The target is a ubiquitin-like protease family profile domain-containing protein from Polyneoptera.

Target sequence: MSHNPIILNFHEVLLHKSDTDLLDGPHWLNDNIISFYFEYLEKIAYKDEDKFLFVSPEVTQCLKVCPSEDLSVFLDPLQVKKRDFVFLALNDCVDVNVPGGTHWSLLVYSKPEDTFFHFDSLSGRNFKHAWKLAANLFKYISSEDRGDFQELDSLQQGNGYDCGIHVLCNVDLIADFCAKYNKIKGCGKVVEYHVATKRTEVLDLIESLTK

Starting binder sequence: MDEVILEIAESLLERMSEKFPDFFDEREVERVLRSRDAEKILEYAKEKAEEAREDPENPEARFFAFVELALRYLEKRLEVRRIRREEERRRRRR

Predicted starting complex, target first:
């Protein structure tokens, strides 16, 4: 395409054709698609749920590099301390100027459980990134410095490009469970059917919002 | 102004001025913050970050990596808002 038109302008997220084309076929999702989905969850699916915060990939990257004493720059305006569940879309890129990440995973803070839970469709791949981010965020979130970190069992991806799709499926399942039970422990797992249908589901969602 | 983007921009500029007081005129920072204008705050913060990066005496590499990412985030979000405002103006003219 020599022209990259805007497909959707939705709250704080702008999607071009080059973004939405990633959903059609065997392509890696970028930060724009994940940001869009998190914005949709925040503004539509859970718009009346002040207890949820969906932290975009771009903000998550800022939090990864941020010195712990400066976390309030983002976390105070986002009112993180008032949230019961904070969902972060985590990439394995660690530096502004280093060629970047190859893998997406999901990190979720649960205030009722005072625990970060990590969901990784390529087991072990993002463990160190998630653990370091959780440790940094605990310095801001926890007044008692007692938080826990758990790597939870998740459906493993069967190809090299669906890690972002697994993030979207996991956030759906976990947010729905949290809304009903006010915890993460005991939540079921994403199954292959969820992954197989998600790209079409997101494309249909985008089309429905373009009116 | 009840928007998160403005509050992040304000908080970033405040933190930058605390870390590098020699590069900031305190009265000027107060004036920019009182404007409650996220675009003015962003442009001022970008200018000051460039000045601070050029100073060979500046030791805060991690903080500047964070500032660079935060500025990129703010720029992207404000551009999305500019595009939305322009589209709304065009629709109203019909």
């Amino acid at each position: 395409m020599s022209h990259n038109p805007i497909i959707l302008n939705f709250h704080e997220v702008l999607l071009h054709k080059s973004d939405t084309d990633l959903l059609d076929g065997p392509h890696w999702l970028n930060d724009n698609i994940i940001s869009f989905y998190f914005e949709y969850l925040e503004k539509i699916a859970y718009k009346d749920e002040d207890k949820f915060l969906f932290v975009s990939p771009e903000v998550t990257q800022c939090l990864k590099v941020c010195p712990s004493e400066d976390l309030s720059v983002f976390l105070d305006p986002l009112q993180v301390k008032k949230r019961d569940f904070v969902f972060l879309a985590l990439n394995d890129c660690v530096d502004v100027n280093v060629p970047g990440g190859t893998h997406w995973s999901l990190l979720v803070y649960s205030k009722p459980e005072d625990t970060f839970f990590h969901f990784d469709s390529l087991s072990g791949r993002n463990f160190k990134h998630a653990w370091k981010l959780a440790a940094n965020l605990f310095k801001y979130i926890s007044s008692e410095d007692r938080g826990d970190f758990q790597e939870l069992d998740s459906l493993q991806q069967g190809n090299g490009y669906d890690c972002g799709i697994h993030v979207l499926c996991n956030v759906d399942l976990i947010a729905d469970f949290c809304a009903k039970y006010n915890k993460i422990k005991g939540c079921g797992k994403v199954v292959e059917y969820h992954v197989a249908t998600k790209r079409t589901e997101v494309l249909d969602l985008i089309e429905s919002l373009t009116k | 102004m009840d928007e998160v983007i403005l509050e992040i921009a304000e908080s970033l500029l405040e933190r930058m001025s605390e870390k590098f007081p020699d590069f900031f005129d305190e009265r000027e920072v107060e004036r920019v913050l009182r404007s409650r204008d996220a675009e003015k705050i962003l442009e001022y913060a970008k200018e000051k970050a460039e000045e601070a990066r050029e100073d060979p005496e500046n030791p805060e590499a991690r903080f500047f990596a964070f500032v660079e990412l935060a500025l990129r985030y703010l720029e992207k979000r404000l551009e999305v808002r500019r595009i939305r405002r322009e589209e709304e103006r065009r629709r109203r003219r019909r």

All structures and binding effects described here are predicted by computation, not measured in a laboratory.

## Trial 1

The starting design is the first template, meaning the best design so far. Its S11, in helix 1, touches target V73. In helix 4, L69 meets target Q61, C62, V65 and V96, and A70 meets target F74. How does S11N/L69T/A70S look for binding?

Result: Promising; predicted binding improves, and this becomes the template. N11 adds a hydrogen bond to the backbone of target V73, T69 keeps target C62 and V65, and S70 stays against target F74. The longer reach of asparagine may explain the gain, though no edit is tested alone.

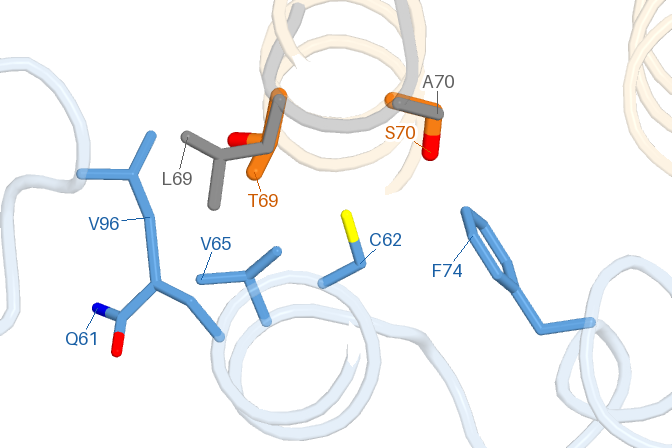
L69T/A70S beside target Q61, C62, V65, F74 and V96, with old side chains gray, new ones orange and target residues blue. The close-ups each come from a single predicted structure, whose polar contacts are dashed; the text counts only contacts that most of the models share.

## Trial 2

Binder M1, at the N-terminus, has no lasting contact, V4 in helix 1 touches target P77, and A65 in helix 4 grazes target V65. Does M1S/V4T/A65L make the binder less effective?

Result: No, it is predicted to be about equally effective, and the template stays. S1 brushes target E12, T4 keeps target P77, and L65 sits more fully against target V65. That hydrophobic gain may be offset by binder R81 losing its salt bridge to target E12.

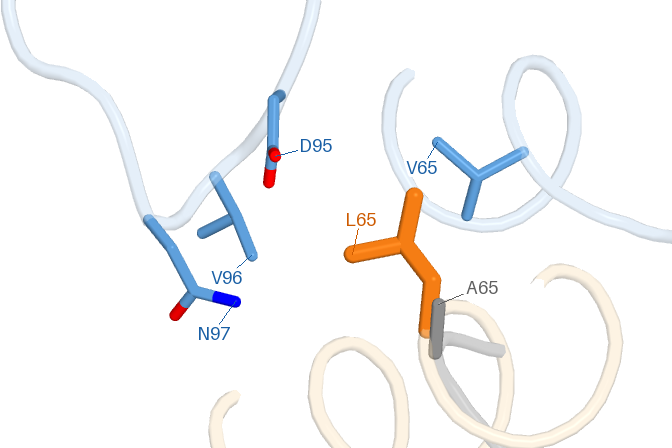
A65L beside target V65, D95, V96 and N97.

## Trial 3

Binder D2, in the N-terminal loop, lies near the like charge of target E12. In helix 4, S70 touches target F74 and R72 hydrogen-bonds to target N97. Is D2G/S70G/R72M a stronger binder, a weaker one or no change?

Result: A weaker binder in the prediction, so the edits are dropped. G2 removes the charge conflict, but G70 only skims target C62 and F74, and M72 loses the hydrogen bond. These losses, along with glycine's tendency to loosen helices, probably outweigh the relief.

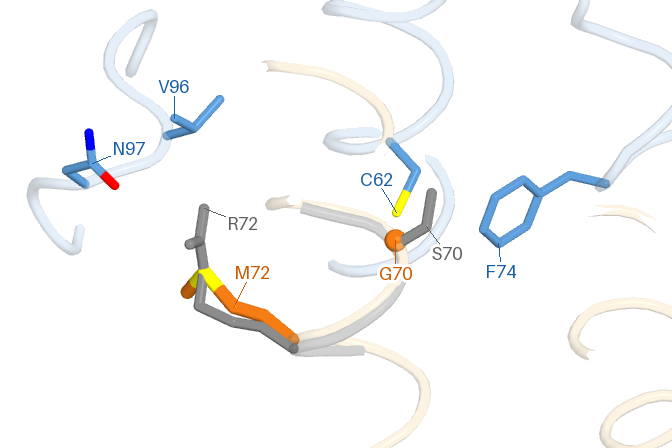
S70G/R72M beside target C62, F74, V96 and N97.

## Trial 4

Binder D2 is near target E12, and N11 bonds to the backbone of target V73. In helix 4, F63 touches target P67 and D70, while Y73 lies against target E58, V59, C62 and F74. What is the outlook for D2P/N11S/F63Y/Y73F?

Result: Poor; modelled binding deteriorates, and the template stands. P2 makes no contact, and both new aromatics keep their predecessors' partners. S11 loses the backbone hydrogen bond, a plausible cause, although binder K19 and R62 also lose polar contacts.

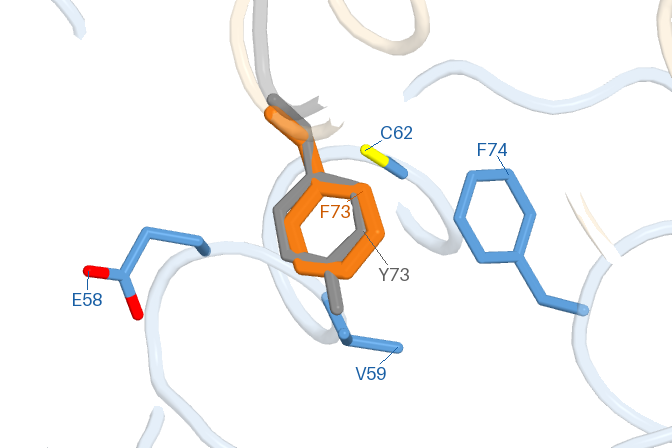
Y73F beside target E58, V59, C62 and F74.

## Trial 5

In helix 1, V4 touches target P77 and K19 forms salt bridges with target E69 and D70. In helix 4, R62 touches target P67 and bonds to the backbone of target C66, while E87 bonds to target N9. Does V4R/K19E/R62M/E87R reduce the binder's effectiveness?

Result: No, predicted binding is about the same, and the template stays. R4 pairs with target E42 but approaches the like charge of target R83. E19 loses both bridges, M62 keeps only target P67, and R87 grazes target N9. The lost polar links seem dispensable, unless the new bridge compensates.

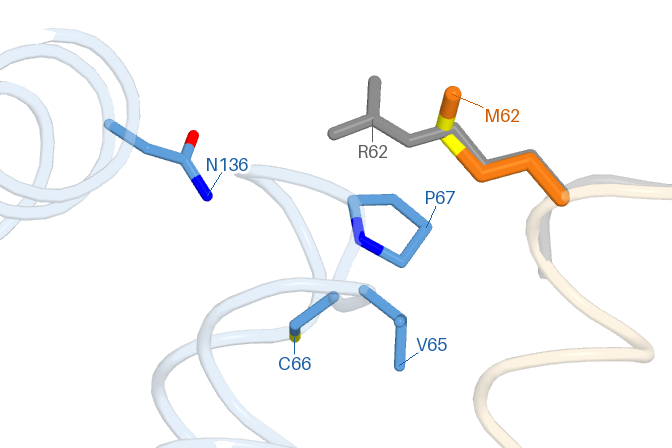
R62M beside target V65, C66, P67 and N136.

## Trial 6

Along helix 4, A65 grazes target V65, Y73 covers target E58, V59, C62 and F74, and I83 touches target L14. Binder K76 forms salt bridges with target D31 and E58 and a hydrogen bond with target N32. Where does A65G/Y73L/K76F/I83M belong: stronger, weaker or unchanged?

Result: Weaker, as computed, and it is set aside. G65 loses contact, L73 keeps the tyrosine's partners, and M83 adds target I6. F76 cannot engage the acidic patch that held the lysine's positive charge, which is probably the main cost.

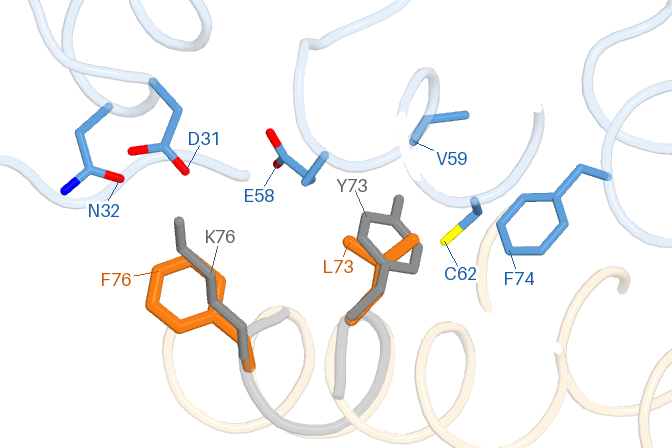
Y73L/K76F beside target D31, N32, E58, V59, C62 and F74.

## Trial 7

In helix 4, R62 engages target C66 and P67, F63 touches target P67 and D70, and Y73 rests on target E58, V59, C62 and F74. How does R62W/F63K/Y73W look for binding?

Result: Unremarkable; predicted binding is about unchanged, and the template remains. W62 and K63 make no lasting contact, while W73 keeps all the tyrosine's partners. This suggests that positions 62 and 63 contribute little and that position 73 has room for a larger ring.

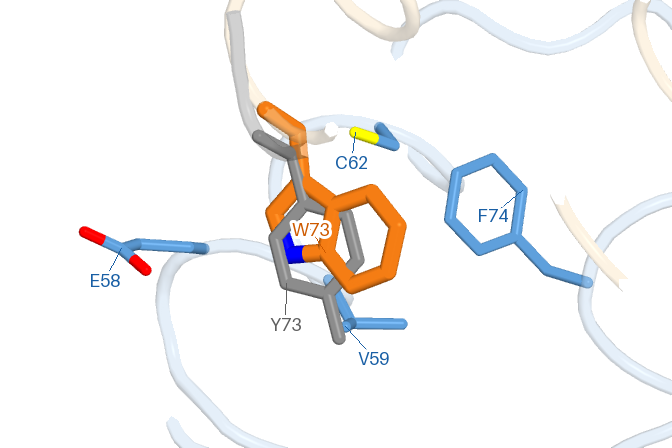
Y73W beside target E58, V59, C62 and F74.

## Trial 8

Binder E7, in helix 1, touches target P77. In helix 4, F66 nestles among target V65, C66, P67, V73 and F74, R72 bonds to target N97, and R77 forms a salt bridge with target E12. Does E7I/F66H/R72Q/R77M leave the binder less effective?

Result: Yes, far less effective in the model, and it is discarded. I7 keeps target P77, but H66 holds only target C66 and P67. Q72 shifts to target V96, and M77 loses target E12. The smaller, more polar histidine probably fills the hydrophobic patch poorly, and the lost arginines may add to the damage.

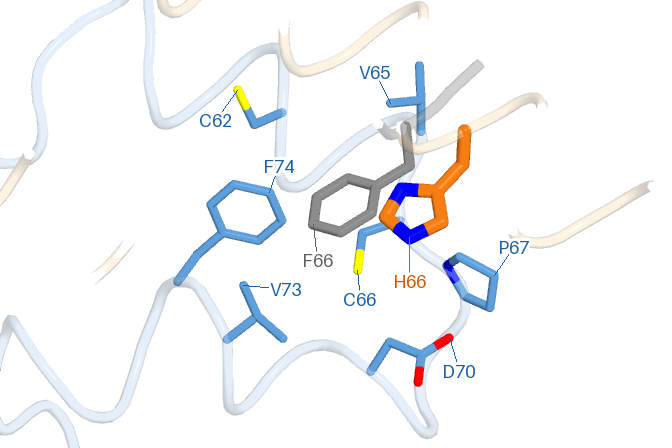
F66H beside target C62, V65, C66, P67, D70, V73 and F74.

## Trial 9

Binder R15, in helix 1, pairs with target D70 and touches target V73. In helix 4, R72 bonds to target N97 and R77 pairs with target E12. Is R15K/R72P/R77E stronger, weaker or no different?

Result: Much weaker by prediction, so the template holds. K15 keeps target V73 without the salt bridge, and P72 loses contact. E77 bonds to target S56 but sits near the like charge of target E58. That repulsion and a proline disrupting the main binding helix are both likely causes.

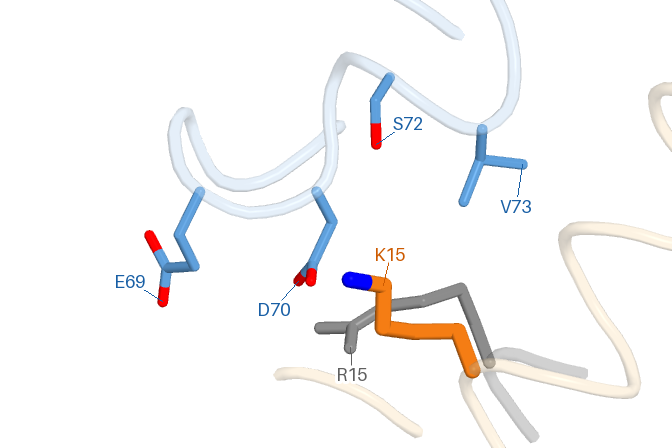
R15K beside target E69, D70, S72 and V73.

## Trial 10

In helix 1, V4 touches target P77 and K19 pairs with target E69 and D70. In helix 4, V80 meets target E12 and L14, and I83 meets target L14. What are the prospects for V4T/K19R/V80T/I83V?

Result: Unremarkable; computed binding hardly moves, and the edits are not kept. Each new residue retains the old partners, and T80 adds target V13, while binder R77 loses its bridge to target E12. These swaps roughly preserve shape or charge, which probably explains the tolerance.

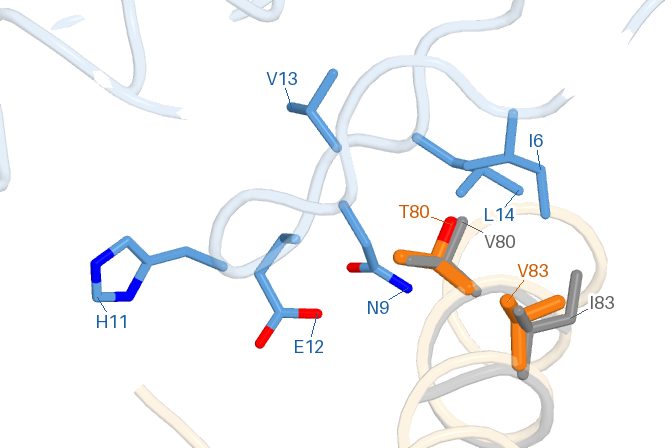
V80T/I83V beside target I6, N9, H11, E12, V13 and L14.

## Trial 11

Target E12 lies near binder D2 and forms a salt bridge with R81 of helix 4. Binder Y73 covers target E58, V59, C62 and F74. Does D2E/Y73N/R81E make the binder less effective?

Result: Yes, predicted binding is far weaker, and the template is unchanged. E2 and E81 have no lasting contacts, and N73 reaches only target C62. A small polar side chain probably leaves this largely hydrophobic surface uncovered. Reversing the charge at position 81 may hurt too.

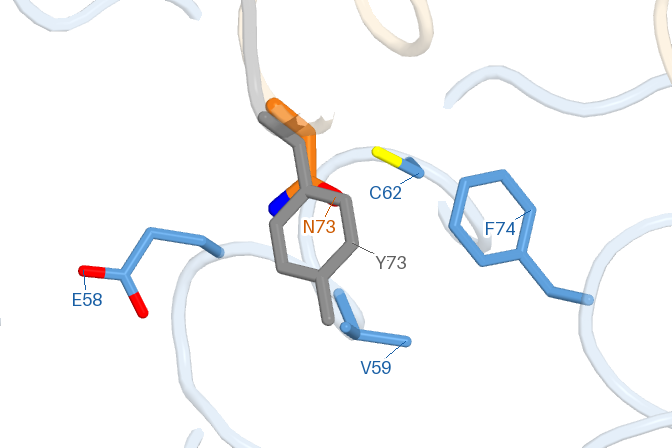
Y73N beside target E58, V59, C62 and F74.

## Trial 12

Binder D2 sits near target E12. In helix 4, R62 engages target C66 and P67, Y73 covers target E58, V59, C62 and F74, and V80 touches target E12 and L14. Which bin suits D2S/R62G/Y73F/V80A: stronger, weaker or no change?

Result: Stronger, as predicted, and it becomes the template. S2 removes the charge conflict, G62 skims target V65 and P67, and F73 keeps target E58, V59 and F74. A80 gains a backbone hydrogen bond to target N9, perhaps because a smaller side chain lets the helix approach. Binder R77 and R84 lose polar links, however, so the contacts only partly explain the gain.

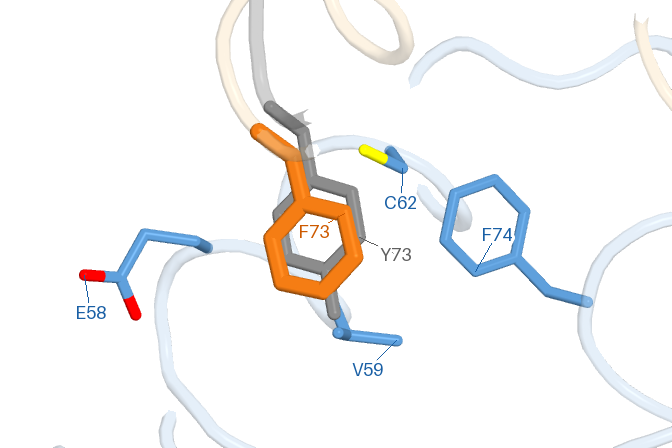
Y73F beside target E58, V59, C62 and F74.

## Trial 13

In helix 4, F73 touches target E58, V59 and F74, and K76 engages target D31, N32 and E58. Further along, I83 meets target I6 and R84 brushes target N9 through E12. How does F73I/K76T/I83M/R84Q look for binding?

Result: Poor; predicted binding declines, and the edits are dropped. I73 and M83 keep or extend their contacts, and Q84 bonds to the backbone of target H11. T76 loses the acidic patch. As in trial 6, the missing lysine is the likeliest cause, though both trials also remove the ring at position 73 and introduce M83.

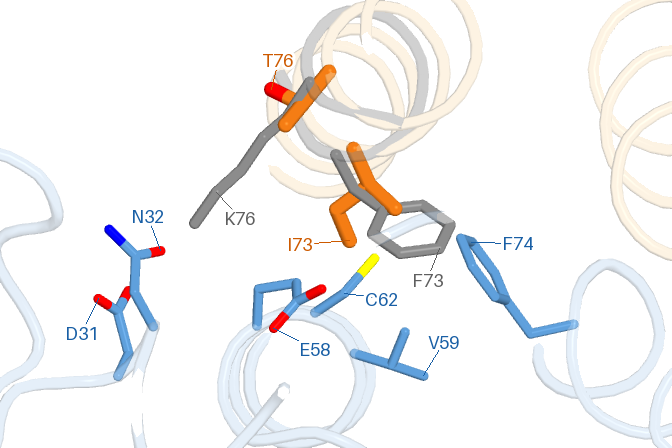
F73I/K76T beside target D31, N32, E58, V59, C62 and F74.

## Trial 14

In helix 1, V4 grazes target P77 and L78, and E7 touches target P77. Binder N58, in a loop, has no lasting contact. Does V4T/E7R/N58I reduce effectiveness?

Result: No, the binder is modelled as about equally effective, and the template stays. T4 and R7 both rest on target P77, and I58 remains unengaged. Contact with this uncharged proline seems indifferent to the charge at position 7.

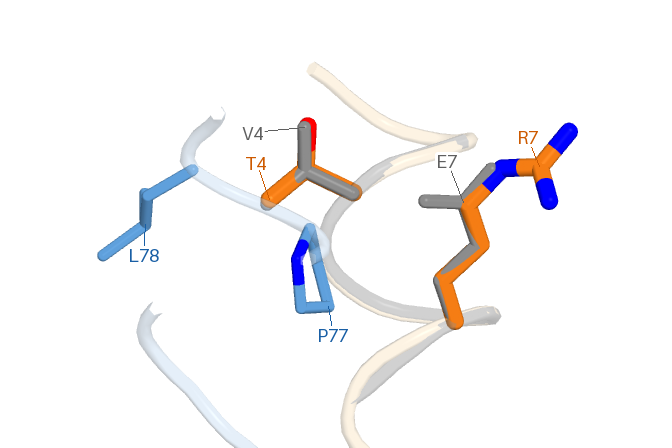
V4T/E7R beside target P77 and L78.

## Trial 15

Binder E7 touches target P77, while M1 at the N-terminus and E54 in helix 3 have no lasting contacts. Is M1S/E7R/E54A stronger, weaker or unchanged?

Result: About unchanged in the prediction, and it is not adopted. S1 brushes target K43, R7 keeps target P77, and A54 makes no contact. Little changes at the interface, which probably accounts for the outcome.

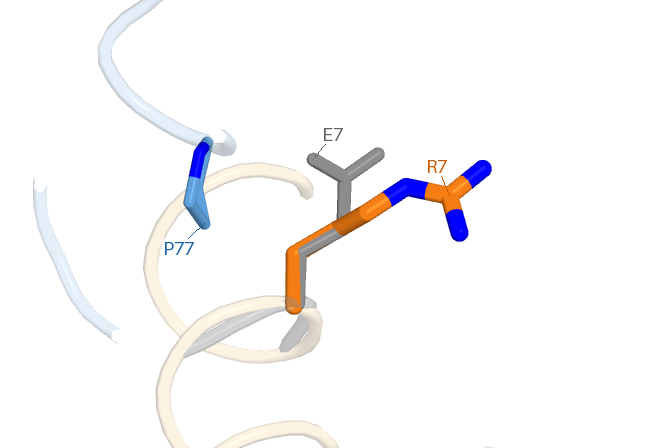
E7R beside target P77.

## Trial 16

In helix 4, F66 lies among target C62, V65, C66, P67, V73 and F74. Binder R81 pairs with target E12, and R84 brushes target N9 through E12. What is the outlook for F66T/R81T/R84K?

Result: Poor; computed binding deteriorates, and the template stands. T66 bonds to the backbone of target V65 but otherwise keeps only target C66 and F74. T81 loses the salt bridge, and K84 grazes target N9. The new hydrogen bond probably cannot replace the ring's broad hydrophobic contact.

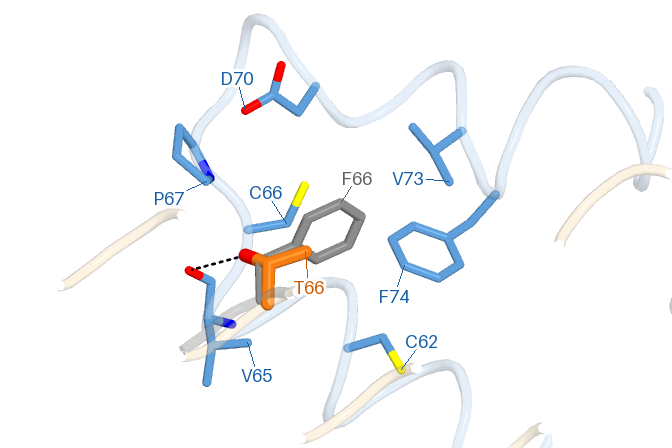
F66T beside target C62, V65, C66, P67, D70, V73 and F74.

## What the predictions favor

The best design comes from trial 12 and carries D2S/S11N/R62G/L69T/A70S/Y73F/V80A. It is predicted to bind far better than the start, with a confidently modelled interface.

Final binder sequence: MSEVILEIAENLLERMSEKFPDFFDEREVERVLRSRDAEKILEYAKEKAEEAREDPENPEAGFFAFVETSLRFLEKRLEARRIRREEERRRRRR

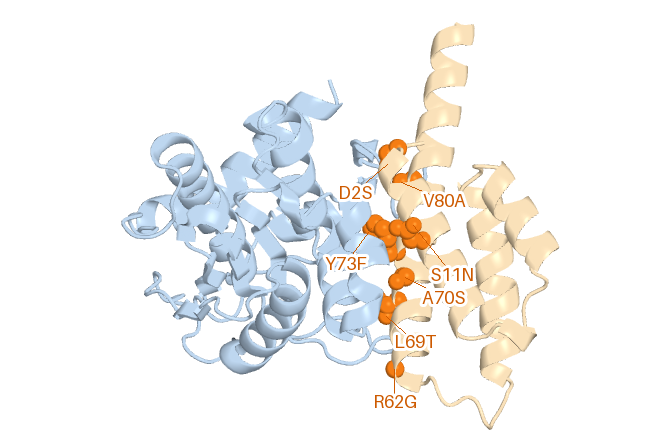
The final complex, with the target pale blue, the binder pale orange and side chains that differ from the start as orange spheres.

Because edits come in groups, each position's role is an inference. Helix 4 appears to carry most of the interface. The predictions favor phenylalanine at binder position 66 and an aromatic ring at 73, covering the hydrophobic surface around target V59, C62, V65, V73 and F74. Small side chains fit alongside, as in binder T69 and S70, with A80 further along.

The surrounding acidic residues favor positive charge: binder K76 for target D31 and E58, and binder R77 and R81 near target E12. Binder R72 hydrogen-bonds around target V96 and N97. From helix 1, I8 covers target F74 and P77, N11 reaches the backbone of target V73, and R15 pairs with target D70. Binder positions 1, 4, 7, 19, 62 and 63 look tolerant of change.

The predictions argue against smaller polar residues at binder positions 66 and 73, an uncharged residue at 76, acidic residues at 77 or 81, glycine at 70, and proline within helix 4.